Q: An isoleucine sits at the end of a strand, just before a glycine-proline loop, in an archaeal HTH iclR-type domain-containing protein. How does this nanobody meet that site?

Target: MLAIGGSGKDGYLDEIEERILRSLAAKPSSSISEIARELTVNRSTASKYLHVLRAKKRVHFRQIGPVKLWSLEEA

Starting binder: QVQLVESGGGLVQAGGSLRLSCAASGRDFRIIGFGWFRQAPGKERDIVAAIFLDDGTTYYADSVKGRFTISRDNAKNTVYLQMNSLKPEDTAVYYCNADYKYVGSPPIEESWGQGTQVTVSS

Structure prediction before any mutation:
């Protein structure tokens, strides 16, 4: 009944998180709309995953007017 | 309070060039980023380009990459948008806006200037 070794990550969430990180590695920064379009998800879904990654300290945003521009967090 | 004033718009034929300027004035702030936005009739205002002053990072919307260049004059609190290879779909009112570093900031009100009109004829 224990599946600890094979289920350390949710496969669906890990895939989308990885795709976001890969997209941001290829560009200096991106808007939510660009990320949503590239991943073929709606803006609400892209925003949710970006904030999850921000909580994990993997991404950050900088704001200009009403727009957030997302980038990889440098470690 | 910060005031941002756009200038440099005009009428130009397709394939032409214009340079827009955005001058910042005011006190008790430090600007840490600038952005150019545009609004065509019947459309929402969209970000076109941005520059962050701490690391020089830039952003360009896909529709303008390779044609537009954002730059700054550090001595004058001025940012520019060089627009080359202009197309009729670039026709819009262009606005600048900024990101500020403030200590004990008052409530932020979204405030846009009158902008500068760019009209590209075919």
């Amino acid at each position: 009944m224990l599946a600890i070794g094979g289920s350390g990550k949710d496969g669906y969430l890990d895939e989308i998180e990885e795709r976001i990180l890969r997209s941001l590695a290829a560009k200096p920064s991106s808007s939510i709309s660009e990320i949503a379009r590239e991943l073929t998800v709606n803006r609400s879904t892209a925003s949710k995953y970006l904030h999850v990654l921000r909580a994990k300290k993997r991404v950050h945003f900088r704001q200009i007017g009403p727009v957030k521009l997302w980038s990889l967090e440098e470690a | 309070q910060v005031q941002l004033v756009e200038s440099g718009g005009g009428l130009v034929q397709a394939g032409g060039s214009l340079r827009l300027s955005c001058a910042a004035s005011g006190r008790d702030f430090r600007i840490i980023g600038f952005g150019w936005f545009r609004q065509a009739p019947g459309k929402e205002r969209d970000i076109v380009a941005a520059i962050f002053l701490d690391d020089g990072t830039t952003y360009y919307a896909d529709s303008v990459k390779g044609r537009f260049t954002i730059s700054r004059d550090n001595a004058k609190n001025t940012v520019y948008l060089q627009m080359n290879s202009l197309k009729p779909e670039d026709t819009a009112v262009y606005y600048c806006n900024a990101d500020y570093k403030y200590v004990g900031s008052p409530p932020i009100e979204e405030s846009w200037g009158q902008g500068t009109q760019v009209t590209v004829s075919s």

A: The structures are models, and every binding effect is predicted from them rather than measured. Numbering runs sequentially along each chain, not by an antibody scheme. The binder's CDR2 faces target R62, I64, L69 and E34, while its CDR3 and framework lie along target Q63 to V67. Each design is built from and compared with the reference, the best binder so far.

Q: Binder F34, in CDR1, grazes target I64, and F52, in CDR2, rests against target R62, I64 and L69. With F34→L and F52→L, would the binder hold more firmly?

A: No, far less firmly in the prediction, and no reliable pose emerges. Leucine may cover that patch less well than a ring, but either substitution could be responsible.

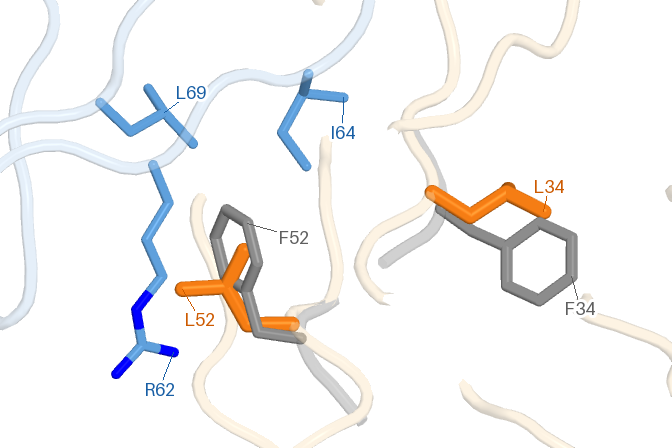
F52→L and F34→L, with old side chains gray, new ones orange, and target R62, I64 and L69 blue. These views use one predicted model apiece and draw its polar contacts as dashes; some don't hold up in repeat predictions, and the text doesn't count them.

Q: How does binding shift with F52→R at that same patch, plus E109→R at a CDR3 position lacking steady target contact?

A: Predicted binding shifts sharply downward, leaving the binder's placement uncertain. A positive charge plausibly sits badly beside target R62 and two hydrophobic side chains, though the charge reversal at 109 may contribute.

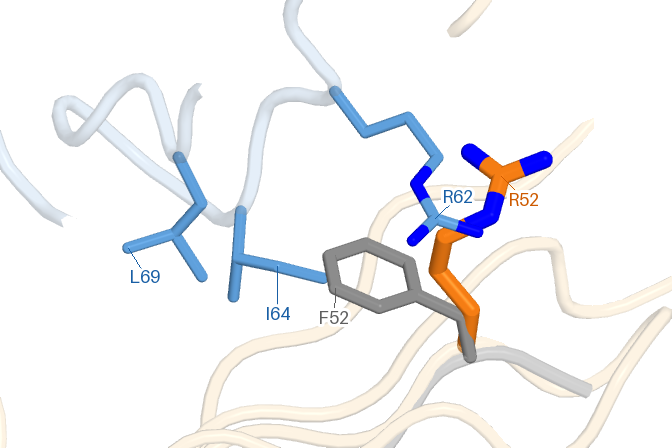
F52→R overlaid on the reference pose, near target R62, I64 and L69.

Q: Binder T57, in CDR2, brushes target P28 and R62. What is the expected effect of T57→S with F52→R?

A: They are expected to diminish binding greatly, again without a dependable pose. Serine removes only a methyl group, so arginine is the likelier cause, though it is not isolated.

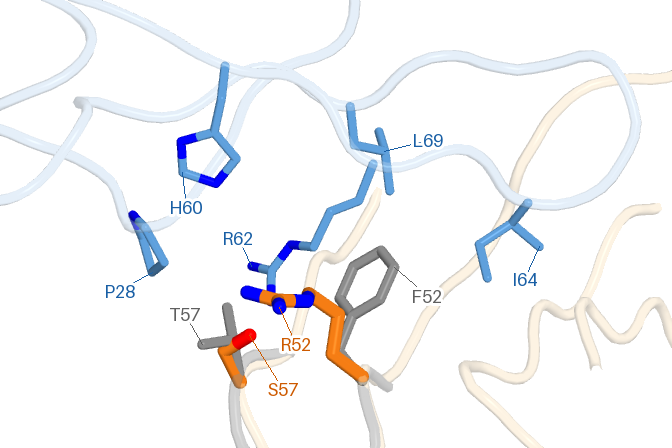
F52→R and T57→S overlaid on the reference pose, with target P28, H60, R62, I64 and L69.

Q: Binder D99, in CDR3, lies against target Q63. Would D99→V with F52→Y give a firmer hold?

A: No, the modeled hold is much weaker. Tyrosine adds a hydroxyl and valine removes a charge, but there are no trustworthy contacts to show which matters.

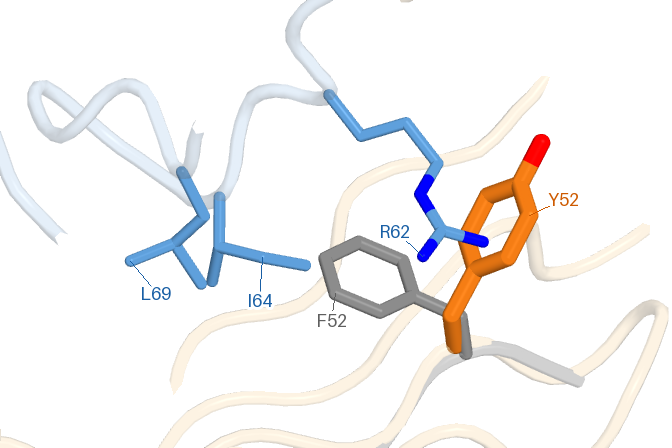
F52→Y overlaid on the reference pose, beside target R62, I64 and L69.

Q: Binder G35, in CDR1, just reaches target I64. How does binding shift, if at all, with G35→K alone?

A: It shifts far downward in the prediction, with no settled pose. A long, charged side chain probably fits poorly so close to a hydrophobic residue.

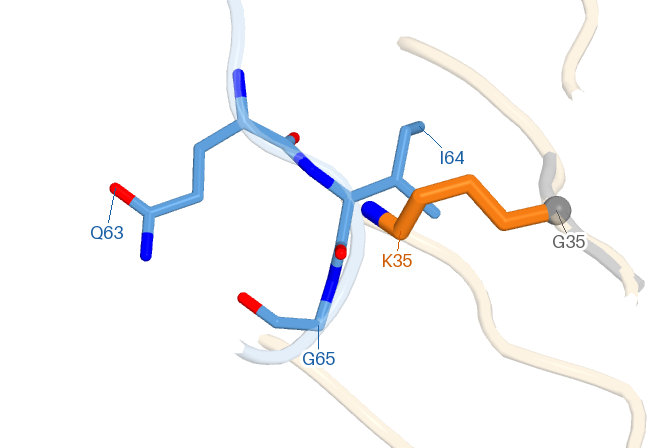
G35→K overlaid on the reference pose, near target Q63, I64 and G65.

Q: Binder G33, also in CDR1, skims target I64. What should I expect from G33→A?

A: Essentially no effect on predicted binding, so the reference stays. Alanine still only skims I64. Binder D62 gains a salt bridge to target K27, while binder F52 loses its packing on I64. A methyl group seems tolerable here.

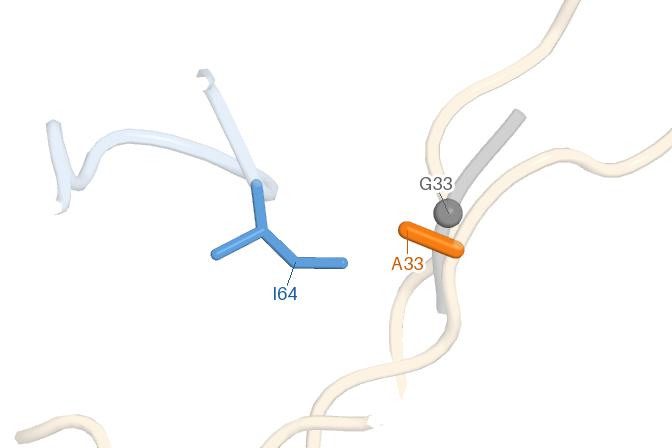
G33→A beside target I64.

Q: Back at binder G35, with its faint contact to target I64, would G35→I tighten the hold?

A: No, the computed hold loosens. The isoleucine and binder A50 now press on I64, and binder D62 gains bonds to target K27 and E34. However, binder F37, Y59 and D99 lose their packing on target I64, E34 and Q63, respectively. The added bulk seems to disturb the surrounding fit.

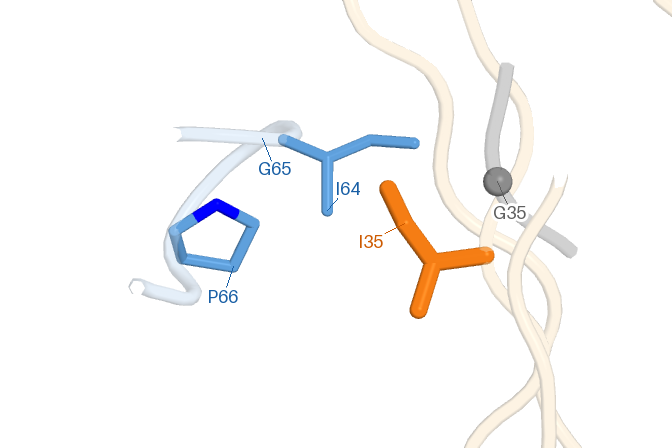
G35→I with target I64, G65 and P66.

Q: Which way does binding move with F52→R and D99→Q, replacing the ring beside target R62 and the acid against target Q63?

A: Steeply downward, by prediction, and the pose is unresolved. All the designs with arginine at 52 fare similarly, which casts suspicion on it without clearing glutamine.

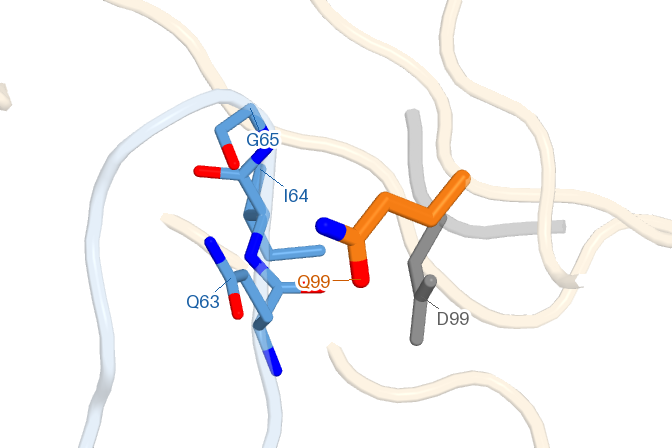
D99→Q overlaid on the reference pose, near target Q63, I64 and G65.

Q: At those same positions, what is the expected effect of F52→S and D99→Y?

A: They are expected to diminish binding. No convincing pose is available to explain why, though serine may leave the ring's patch uncovered, and tyrosine may crowd the target's loop.

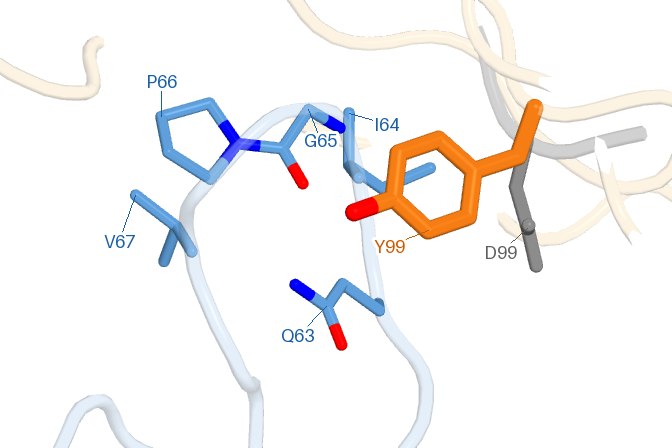
D99→Y overlaid on the reference pose, along target Q63 to V67.

Q: Would pairing F34→L with F52→Y, both at positions touching target I64, make the binder hold more firmly?

A: No, less firmly in the model. Y52 leans on target R62 and I64 and hydrogen-bonds to R62's backbone, but lacks phenylalanine's packing on L69. Binder A50 gains contact with I64, and binder D62 a salt bridge to target K27. Losing L69, or the substitution at 34, may outweigh those gains. The drop is smaller than with F34→L and F52→L, suggesting that a ring suits 52 better than leucine.

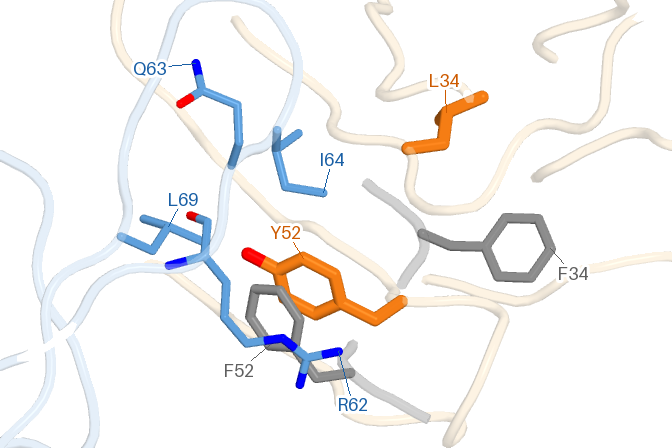
F52→Y and F34→L with target R62, Q63, I64 and L69.

Q: Binder D54, in CDR2, forms a salt bridge with target R62, and D99 meets target Q63. How does binding shift with D54→E and D99→E?

A: Predicted binding shifts upward, and this design becomes the reference. E54 has no steady target contact, E99 reaches both Q63 and I64, and binder N97 gains a hydrogen bond to the backbone of target G65. A closer fit at the loop may outweigh the lost salt bridge, but neither substitution can take the credit alone.

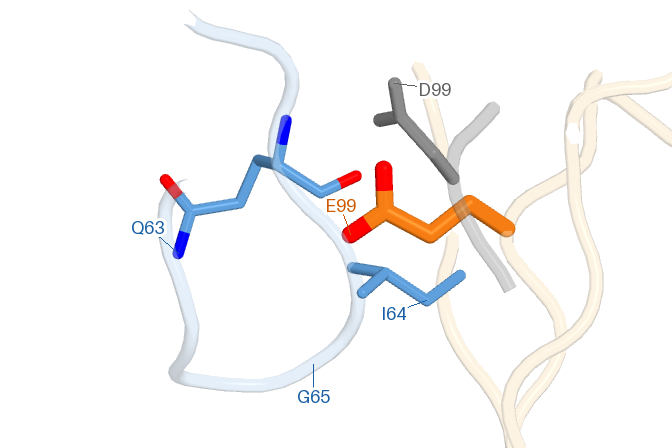
D99→E beside target Q63, I64 and G65.

Q: Binder E99 now lies on target Q63 and I64, while E110, also in CDR3, grazes target G65. What is expected of E99→D with E110→Q?

A: They are expected to enhance binding, and both carry forward alongside E54. The restored D99 rests on I64 and hydrogen-bonds to G65's backbone, and Q110 settles against G65. Binder F52 adds target Q63, binder D62 pairs with target K27, and binder F37 leaves I64. Removing the charge at 110 might help the aspartate approach the loop, though the two effects are not separated.

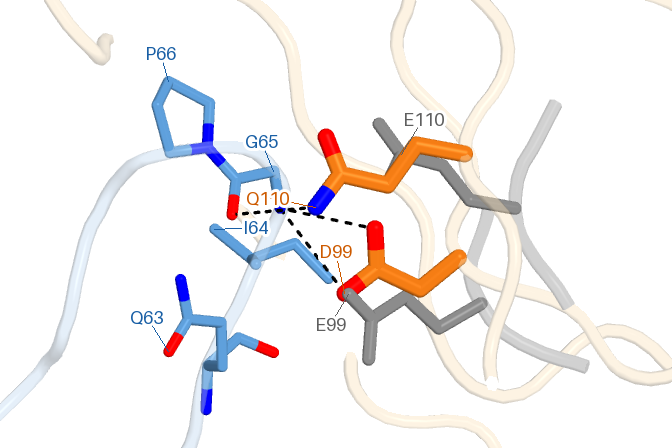
E99→D and E110→Q with target Q63, I64, G65 and P66.

Q: Binder Q110 sits against target G65. With Q110→T, would the hold be firmer?

A: Yes, it is predicted to be firmer, making this the new reference. Threonine only brushes G65, so the contacts do not explain the gain.

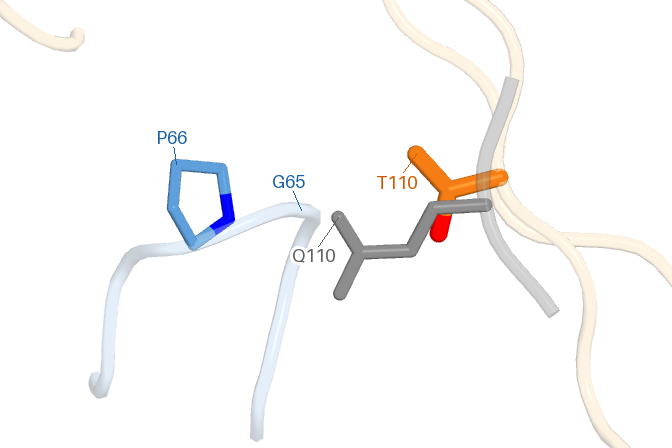
Q110→T near target G65 and P66.

Q: Binder F52 now spans target R62, Q63, I64 and L69. Binder Y59, in CDR2, hydrogen-bonds to target E34 and lies against it and L69. How does binding shift with F52→S and Y59→G?

A: Computed binding falls a long way, and the binder cannot be placed reliably. Removing both rings probably strips away much of CDR2's packing surface.

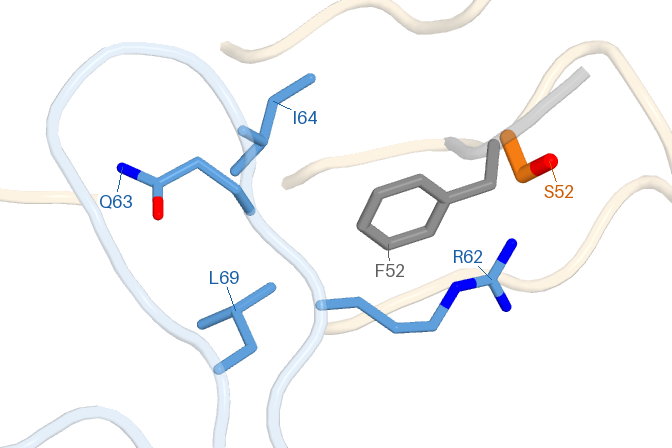
F52→S overlaid on the reference pose, with target R62, Q63, I64 and L69.

Q: Binder G33 still makes only glancing contact with target I64. What is the expected effect of G33→K?

A: It is expected to diminish binding greatly. Lysine lies along target Q63 and I64 and hydrogen-bonds to Q63's backbone, and binder F37 regains I64. But binder F52 loses Q63 and I64, and D99 loses its bond to target G65. The long side chain apparently displaces more useful contacts than it makes.

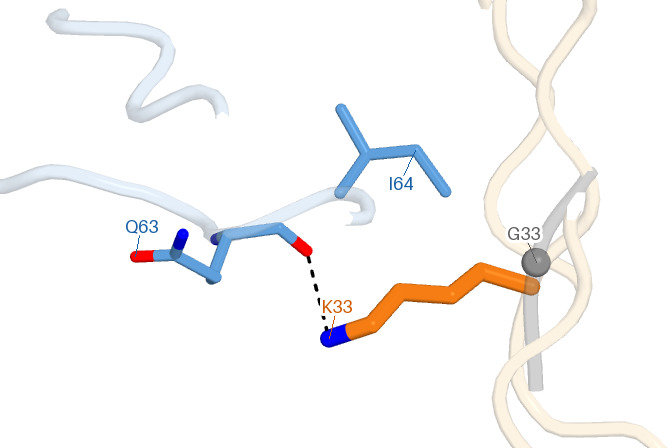
G33→K beside target Q63 and I64.

Q: Binder D99 touches target I64 and bonds to G65's backbone. Would D99→G, with G33→M at that lightly touching glycine, strengthen the hold?

A: No, the predicted hold weakens. Methionine and binder F37 meet I64, but G99 makes no steady contact and binder F52 loses target Q63. Bulk at 33, the missing aspartate, or both could account for it.

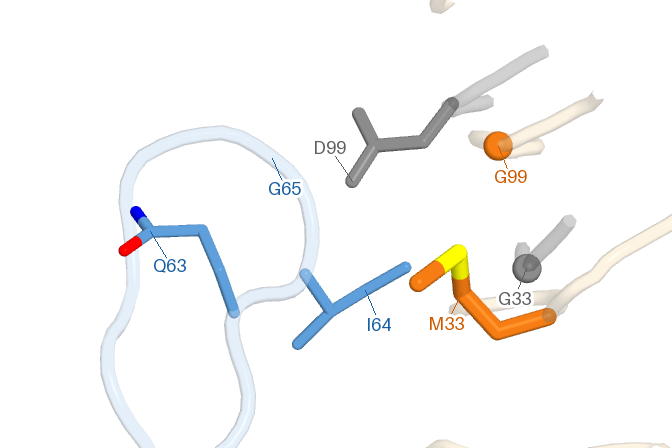
D99→G and G33→M with target Q63, I64 and G65.

Q: Which design comes out best overall?

A: The one carrying D54→E and E110→T relative to the start, with aspartate back at 99. Its predicted binding is far better than the starting binder's, and its interface is modeled with moderate confidence.

Final binder: QVQLVESGGGLVQAGGSLRLSCAASGRDFRIIGFGWFRQAPGKERDIVAAIFLEDGTTYYADSVKGRFTISRDNAKNTVYLQMNSLKPEDTAVYYCNADYKYVGSPPIETSWGQGTQVTVSS

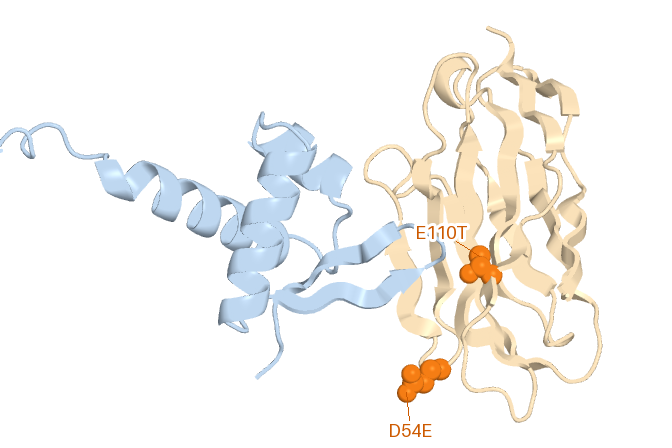
The final complex, with the target pale blue, the binder pale orange, and side chains that differ from the start as orange spheres.

Q: What does this target want from a binder?

A: The predictions favor hydrophobic cover over target I64, P66, V67 and L69. Phenylalanine at binder position 52 appears central, supported by A50 and Y59 and by framework F37, I47 and W112. Every design replacing F52 fares worse, although each also carries another substitution.

At the target's loop, they favor short polar side chains, binder N97 and D99, bonding to the backbone of G65, with threonine preferred over glutamine at 110. Binder Y59 also hydrogen-bonds to target E34, and the binder's acidic D55, D62 and E44 pair with target R62, K27 and R43, respectively. The salt bridge from binder position 54 appears dispensable.

They also favor leaving room beside target I64, with glycine at binder position 35 and glycine or alanine at 33. They disfavor bulk at either position, and lysine or arginine facing that isoleucine. Even when a larger side chain adds a contact, it can cost others nearby.